Interviewer: What is the target?

Designer: It is a DUF1059 domain-containing protein from Nitrososphaerota. The site is mostly helical, with adjoining loops, and combines acidic, basic and hydrophobic side chains. All structures and binding changes here are computed predictions, not observations.

Interviewer: The binder is an antibody Fv, numbered sequentially along each chain.

The target sequence is: MKYNIQKNITKSKLIKLKCSDYGFECGFSVEGDTEAVIEEFGAHTENEHGIDYSKEALMQFILRKTS

The starting design, our first reference, is: VH: QVQLVQSGAEVKKPGASVKVSCKASGYTSDDDEAHWVRQAPGQGLEWMGRIYIKYGRIKYAPRLQDRVTMTRDTSTSTVYMELSSLRSEDTAVYYCARENLFGITYWGQGTTVTVSS VL: DVVMTQSPLSLPVTLGQPASISCKSSQSLFMIGLGSSLNWFQQRPGQSPRRLIYWASTRDSGVPDRFSGSGSGTDFTLKISRVEAEDVGVYYCMQSLFQPKTFGQGTRLEIK

Here is the predicted structure of the unmutated complex.
């Protein structure tokens, strides 16, 4: 995937979301650009916790991390 | 202006399938999520499922997951819902809805599907 | 499934008077970091649903400020400060946090 190449080259401006920050007893985290974080974190909470965050909600989690 | 235009009304026999289309005109983004919601005559709303358009990640309502298929065609800005093994209780108006990354929502006009012998 | 319970199911209101609709969920809808994942929809006769409120209290674009939402967790309220003729229709709450997404039974608002 394109993210693997970009991840090896740059470390700044990456967003990290940790599942434990949102009330889950869960060690999952994801780090990447906005698009990757929205998709991967959203898929994880859907599949493992039955939580269906909208893309807007996921975007707001990201925006709050960067402010 | 963004408009969602759904395919026309359908009359089907029990056991058949129906495929409803929902085409967006005007500005749209592959970052949208699309939902299908149905409403039986005189009754409330039932969520059927959702597709994230860009990557195609889908979630179906468990009651329908064995009979519903959602697809998209990003080149035509169209999403589809197909319901198989139709029963009389599937008679309803079927709505598509899209939501963009910033929470702005659009609804189609609805498609009446009638299942009768 | 999360059960969404609305009351009343029928709401006759005199023009210009306030209206209030309750929605209760069988599970907390609170999202740490954001608020409660509760939506209110309006469906006018013969029309598609239209979202009025999301995250319990945020008005959607173009929704008049006479509509307001409140509540958190499991108990939610939609208020119309002064009912107008165009407000006739059915109002639904919907939780969008848990799979499957679920609606309340609807509240029919009528002018008496």
């Amino acid at each position: 995937m394109k993210y693997n190449i970009q991840k090896n080259i740059t470390k700044s401006k990456l967003i990290k979301l940790k599942c434990s920050d949102y009330g889950f007893e869960c060690g999952f985290s994801v780090e990447g650009d906005t698009e990757a974080v929205i998709e991967e974190f959203g898929a994880h909470t859907e599949n493992e916790h039955g939580i269906d965050y909208s893309k807007e909600a996921l975007m707001q989690f990201i925006l709050r991390k960067t402010s | 202006q963004v408009q969602l235009v759904q395919s026309g009304a359908e009359v089907k026999k029990p056991g058949a399938s129906v495929k409803v289309s929902c085409k967006a005109s005007g500005y749209t983004s592959d970052d949208d999520e699309a939902h299908w919601v149905r409403q039986a005559p005189g009754q409330g709303l039932e969520w059927m499922g959702r597709i994230y358009i860009k990557y195609g990640r889908i979630k179906y309502a468990p009651r329908l997951q064995d009979r519903v298929t959602m697809t998209r065609d990003t080149s035509t800005s169209t999403v589809y819902m197909e319901l198989s093994s139709l029963r009389s209780e599937d008679t309803a108006v079927y709505y598509c809805a899209r939501e963009n990354l910033f929470g702005i929502t659009y609804w189609g006009q609805g498609t009446t599907v009638t299942v009768s012998s | 499934d999360v059960v969404m319970t609305q009351s009343p199911l029928s709401l006759p209101v005199t023009l210009g008077q306030p209206a209030s609709i309750s929605c209760k969920s069988s599970q907390s809808l609170f999202m740490i970091g954001l608020g409660s994942s509760l939506n209110w929809f309006q469906q006018r006769p013969g029309q598609s649903p239209r979202r009025l409120i999301y995250w319990a209290s945020t008005r959607d674009s173009g929704v008049p400020d006479r509509f307001s939402g409140s509540g958190s967790g499991t108990d939610f309220t939609l208020k119309i400060s002064r009912v107008e003729a165009e407000d006739v229709g059915v109002y639904y709450c919907m939780q969008s946090l848990f799979q499957p997404k679920t609606f309340g039974q609807g509240t029919r608002l009528e002018i008496k």

What does heavy-chain G103M + light-chain I32F + light-chain G33A do?

Designer: Predicted binding is reduced. In the reference, heavy-chain G103 grazes target E56, light-chain I32 rests on target Y22, and the light-chain G33 backbone hydrogen-bonds to target R64. The candidate cannot be placed reliably, so contacts do not reveal which mutation is responsible.

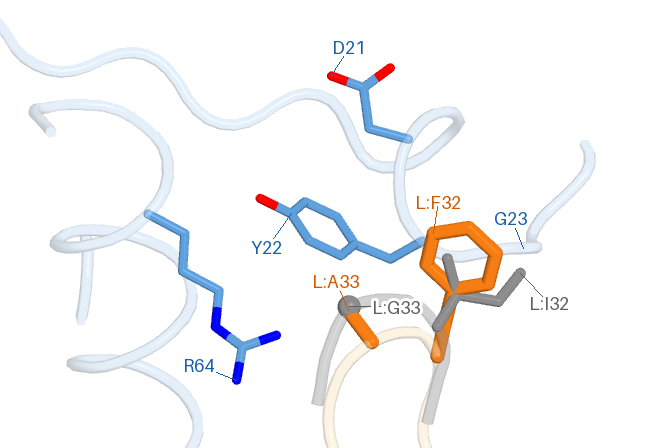
Light-chain I32F + G33A near target Y22 and R64, with old side chains gray, new ones orange and target residues blue. Throughout, dashed lines are the polar contacts of just the one model drawn; the text follows the consensus of the predictions, so the two can differ.

Interviewer: What about heavy-chain E99V?

Designer: Predicted binding is unchanged, so the reference stays. Valine removes a negative charge near target E56 but makes no lasting contact itself, while light-chain Y54 settles against that target residue. The like-charge pairing apparently costs little.

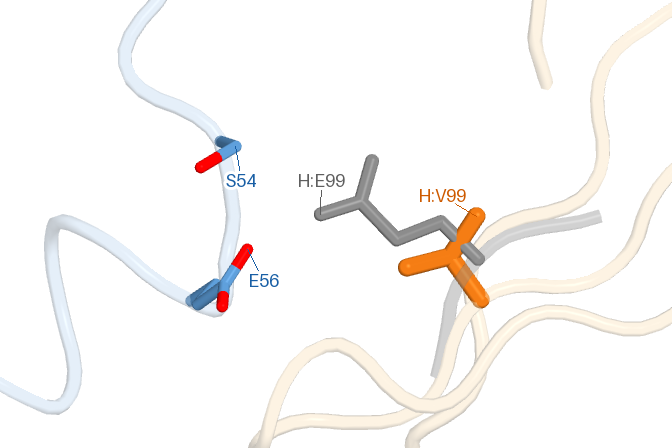
Heavy-chain E99V near target S54 and E56.

Interviewer: And heavy-chain Y52S?

Designer: Expected affinity stays level. Tyrosine hydrogen-bonds to the target Y53 backbone and lies against target K55, whereas serine hydrogen-bonds to K55. Light-chain Y54 gains packing on target E56, and heavy-chain E33 loses its bond to the target K55 backbone. These changes may cancel.

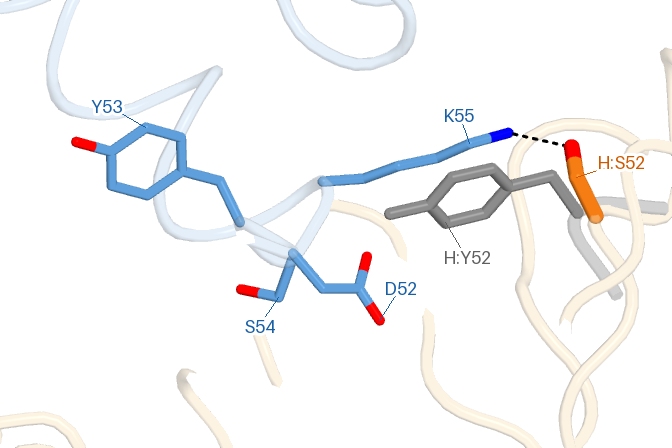
Heavy-chain Y52S beside target Y53 and K55.

Interviewer: How does heavy-chain L101D fare?

Designer: It leaves predicted binding about the same. This CDR-H3 leucine contacts target K55 and M59. Aspartate instead forms salt bridges with target K7 and K55, and the heavy-chain G103 backbone bonds to target E56. Polar contacts seem to replace the packing evenly.

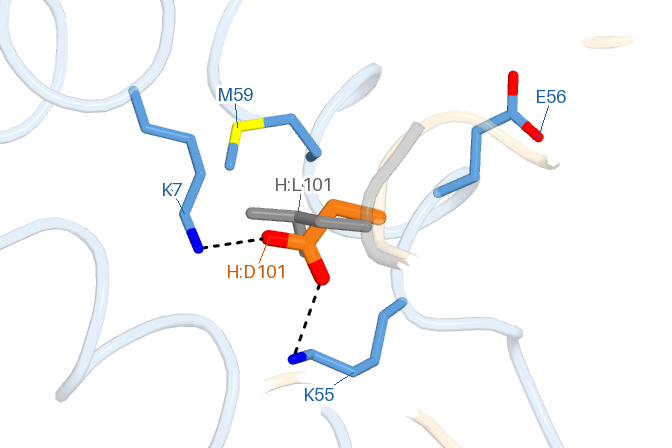
Heavy-chain L101D near target K7, K55 and M59, with the old binder overlaid on the new pose.

Interviewer: And heavy-chain L101V?

Designer: Again, predicted binding is unchanged. The shorter valine keeps target K55 but no longer reaches M59, suggesting that the methionine contact is dispensable.

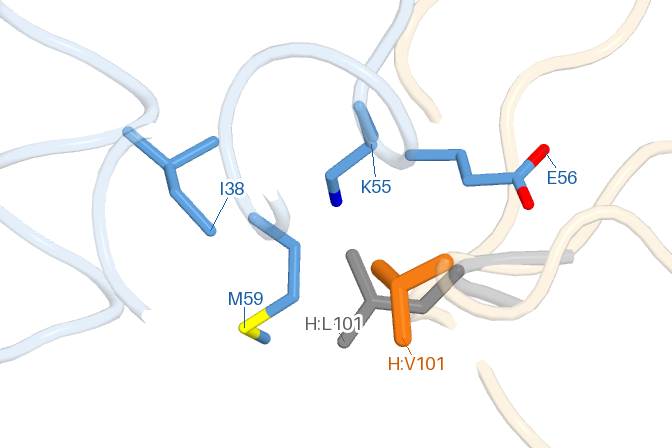
Heavy-chain L101V beside target K55 and M59.

Interviewer: What happens with light-chain Y54N?

Designer: Modelled affinity holds steady. Either residue at this framework position only brushes target E56. Light-chain W55 gains a hydrogen bond to target E56 and loses packing on Q60, while contact with target Y53 passes from light-chain L97 to light-chain L34. The start remains the reference.

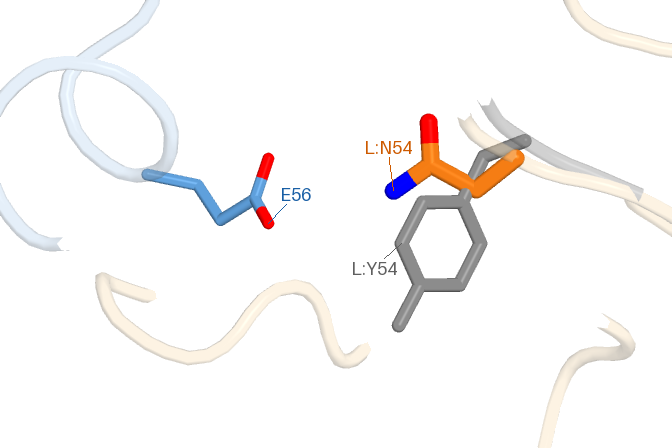
Light-chain Y54N near target E56, with the old binder overlaid on the new pose.

Interviewer: What about heavy-chain Y52R + heavy-chain F102Y + light-chain G33E?

Designer: This candidate is expected to enhance affinity and becomes the reference. Heavy-chain R52, in CDR-H2, keeps the tyrosine's contacts and adds salt bridges to target E46 and D52. Light-chain E33 keeps the backbone bond to target R64 and adds packing against it, while heavy-chain 102 still only skims target E56. Positive charge plausibly suits the acidic patch, but this candidate alone cannot assign credit.

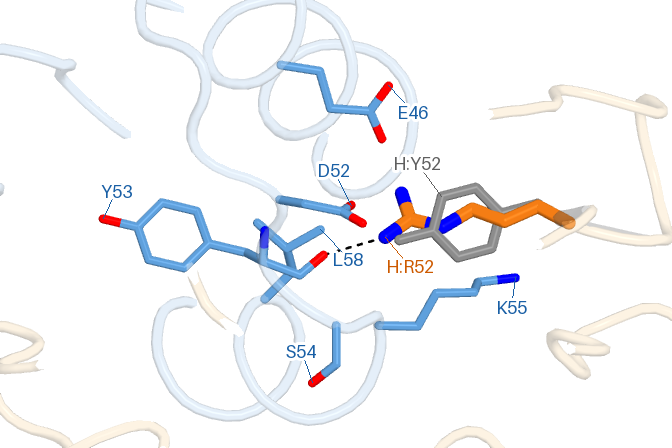
Heavy-chain Y52R among target E46, D52, Y53 and K55, with the old binder overlaid on the new pose.

Interviewer: What does light-chain I32F do on its own?

Designer: Predicted binding is unchanged. Phenylalanine keeps this CDR-L1 contact with target Y22 and extends to D21. There seems to be room for a ring, though no reward, so isoleucine stays.

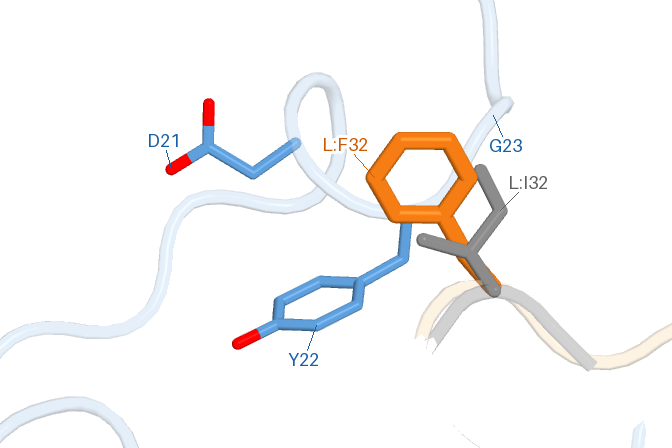
Light-chain I32F beside target D21 and Y22.

Interviewer: And light-chain Q99S?

Designer: Predicted binding is improved, and the mutation is kept. The CDR-L3 glutamine presses against target D52, whereas serine only grazes target G50 and D52. Light-chain K101 gains a hydrogen bond to the target D52 backbone, so the smaller residue may let its neighbor fit better.

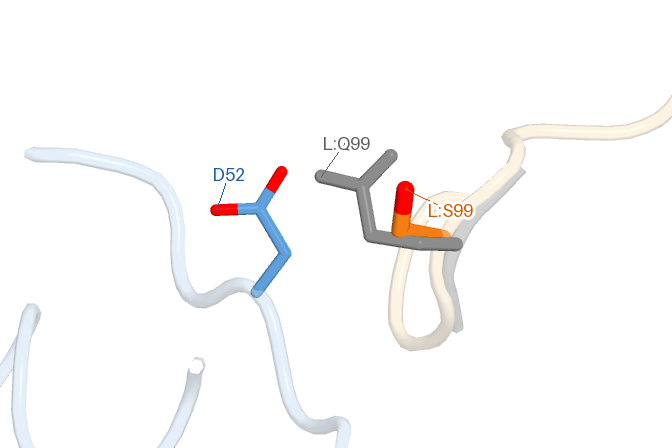
Light-chain Q99S beside target D52.

Interviewer: How about heavy-chain E33D?

Designer: It is expected to enhance affinity and joins the reference. The shorter CDR-H1 acid still lies against target K55 but gives up the hydrogen bond to its backbone. Heavy-chain R52 loses its bridge to target D52, while light-chain Y54 gains packing and a hydrogen bond with target E56. The benefit may come from this wider rearrangement.

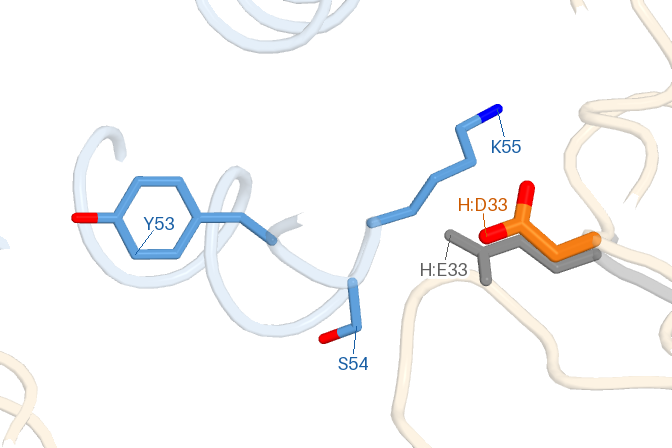
Heavy-chain E33D near target S54 and K55.

Interviewer: What does heavy-chain D31P + R52N + K59S do?

Designer: Predicted binding is reduced, so none is kept. Proline trades a salt bridge and backbone hydrogen bond with target K55 for packing on target E35. Asparagine loses arginine's hold on target Y53 and K55, scarcely reaching E39 and K55. Serine hydrogen-bonds to target E46 where lysine packed, and heavy-chain R57 ends up near the like-charged target K55. A poorer fit around that lysine is a plausible cause, though no single mutation can be blamed.

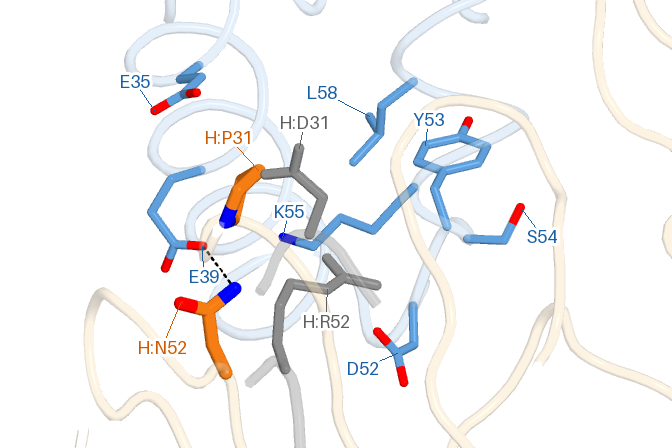
Heavy-chain D31P + R52N near target E35, E39, Y53 and K55.

Interviewer: And heavy-chain Y102K?

Designer: No change in affinity is expected. Tyrosine and lysine both make only glancing contact with target E56, and the added charge forms no salt bridge.

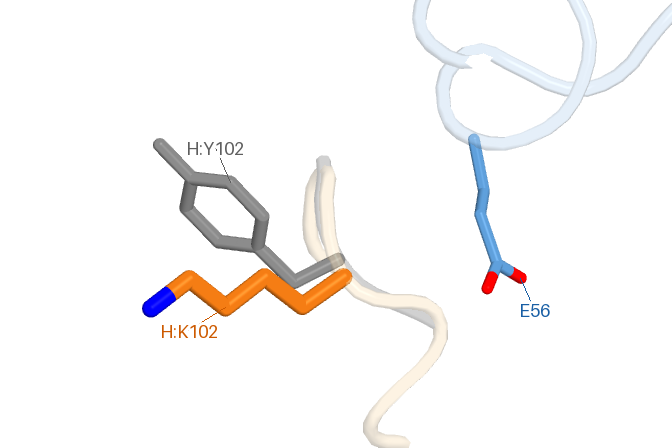
Heavy-chain Y102K near target E56.

Interviewer: What about light-chain S36D?

Designer: Predicted binding is unchanged here too. Neither serine nor aspartate engages the target consistently, which may explain the tolerance.

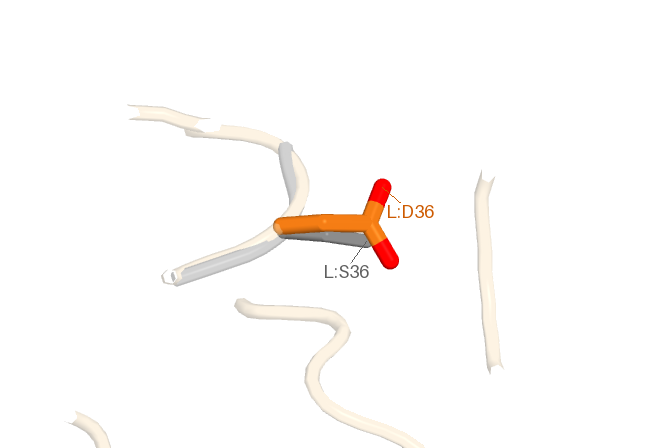
Light-chain S36D, with no target residue close enough to draw.

Interviewer: How does heavy-chain L101P + light-chain I32V + light-chain E33G compare?

Designer: It roughly matches the reference in predicted binding and is not carried forward. Proline keeps target K55 but loses M59, valine keeps target Y22, and glycine swaps packing on target R64 for a backbone hydrogen bond. Heavy-chain R52 gains a bridge to target E46, while light-chain Y54 lets go of target E56. Gains and losses may balance.

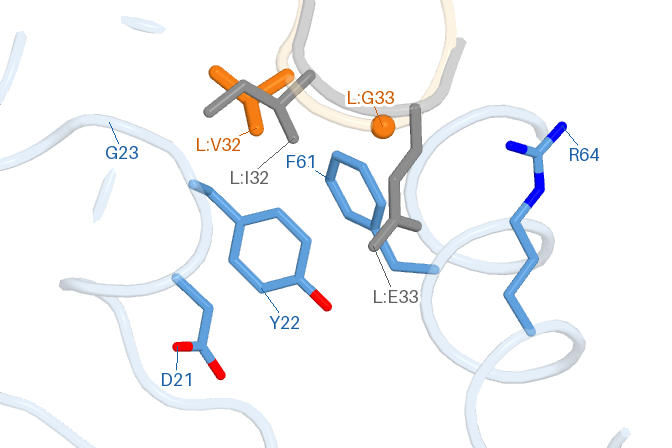
Light-chain I32V + E33G near target Y22 and R64.

Interviewer: What happens with heavy-chain R52Y?

Designer: Restoring tyrosine is expected to reduce affinity. It still lies against target K55 but lacks arginine's bond to the target Y53 backbone. Heavy-chain K54 also loses packing on target E35, as does light-chain K101 on target D52. This isolates arginine as useful in the current reference, perhaps through its hydrogen bond and the seating of other residues, so it stays.

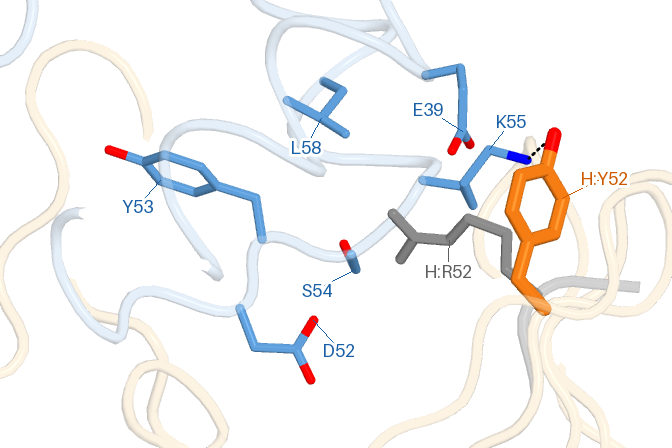
Heavy-chain R52Y beside target D52, Y53 and K55.

Interviewer: And light-chain E33Y?

Designer: Computed affinity is about the same. Tyrosine keeps the contact with target R64 and adds Y22, to no evident advantage, so glutamate remains.

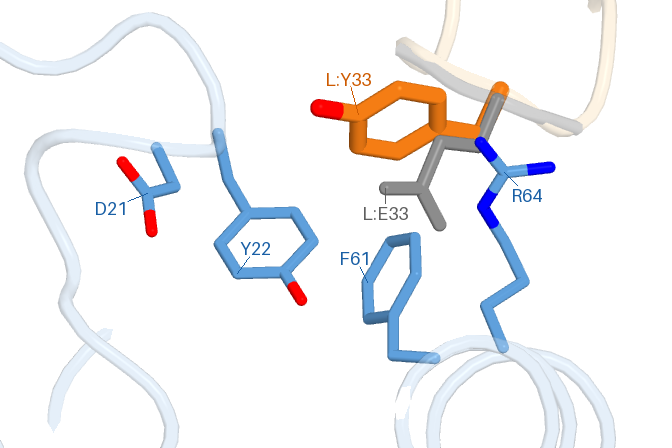
Light-chain E33Y near target Y22 and R64.

Interviewer: What about heavy-chain T105D?

Designer: Predicted binding is reduced, and threonine stays. Neither residue has a stable target contact, so direct contacts do not explain it. Light-chain Y54 loses its hydrogen bond to target E56, and heavy-chain E99 is no longer close to that acid, hinting at an indirect shift around CDR-H3.

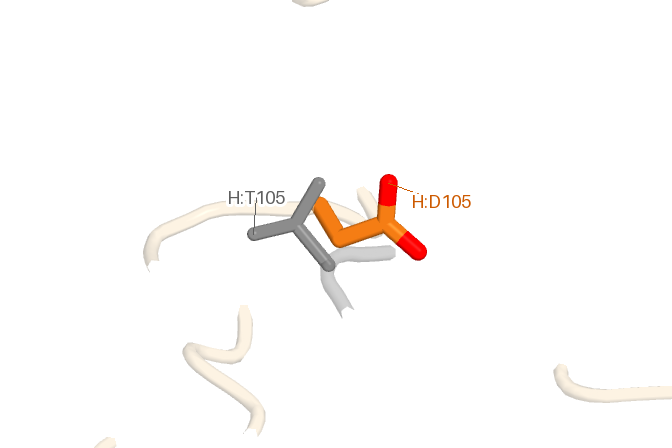
Heavy-chain T105D, with no target residue close enough to draw.

Interviewer: And light-chain L34F?

Designer: This mutation is expected to reduce affinity. Both side chains sit against target A57, Q60 and F61. With the ring, however, heavy-chain K59 loses target E46 and light-chain Y54 loses target E56, although light-chain S99 gains a backbone bond to target G50. The extra bulk may shift the antibody's seating.

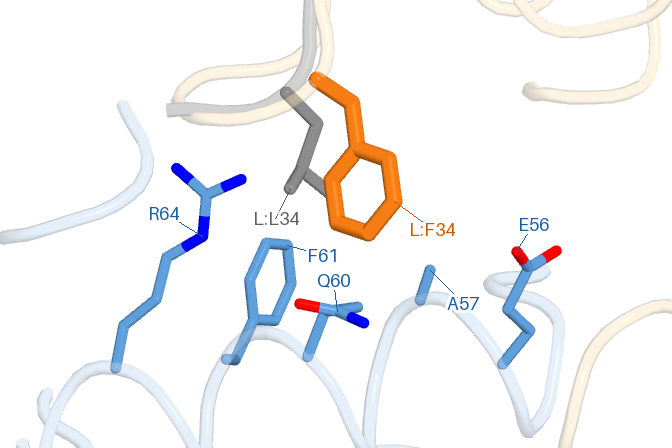
Light-chain L34F against target A57, Q60 and F61.

Interviewer: Which design is best overall?

Designer: It is the reference carrying heavy-chain E33D + Y52R + F102Y and light-chain G33E + Q99S. Its predicted binding is far better than the start's, with moderate confidence in the modelled interface.

Its sequence is: VH: QVQLVQSGAEVKKPGASVKVSCKASGYTSDDDDAHWVRQAPGQGLEWMGRIRIKYGRIKYAPRLQDRVTMTRDTSTSTVYMELSSLRSEDTAVYYCARENLYGITYWGQGTTVTVSS VL: DVVMTQSPLSLPVTLGQPASISCKSSQSLFMIELGSSLNWFQQRPGQSPRRLIYWASTRDSGVPDRFSGSGSGTDFTLKISRVEAEDVGVYYCMQSLFSPKTFGQGTRLEIK

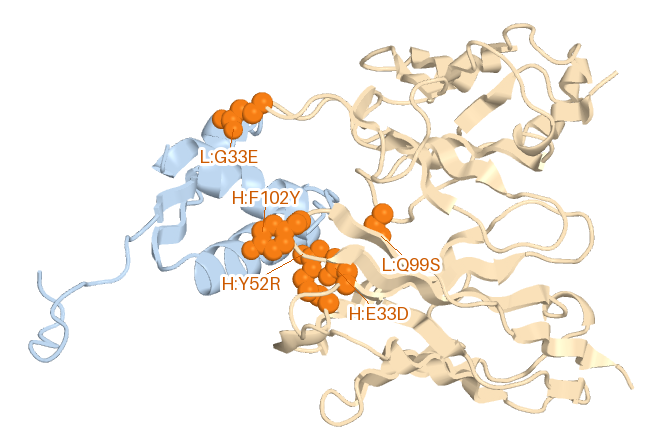
The whole final complex, with the target pale blue, the binder pale orange and side chains that differ from the start as orange spheres.

Interviewer: What does this target want from a binder?

Designer: The predictions favor a basic CDR-H2 facing the target's acids. Heavy-chain R50, K54 and R57 between them bridge to target E35, E39, E46 and D52, though none is varied here. Around target Y53 and K55, the preferred heavy-chain residues are arginine at 52 and the shorter acid, aspartate, at 33, with D31 supplying a salt bridge.

On the light chain, they favor leucine at 34 against target A57, Q60 and F61, and a small serine at 99 near light-chain K101, which pairs with target D52. Light-chain M31, L97 and F98 cover target I51 and Y53, while light-chain Y54 and W55 meet target E56.

Heavy-chain 101 and 102 and light-chain 32, 33 and 36 tolerate the single mutations tried. The changes to avoid in this design are phenylalanine at light-chain 34, aspartate at heavy-chain 105, tyrosine at heavy-chain 52, and heavy-chain D31P + R52N + K59S. Heavy-chain G103M + light-chain I32F + light-chain G33A is also disfavored, as judged from the starting design.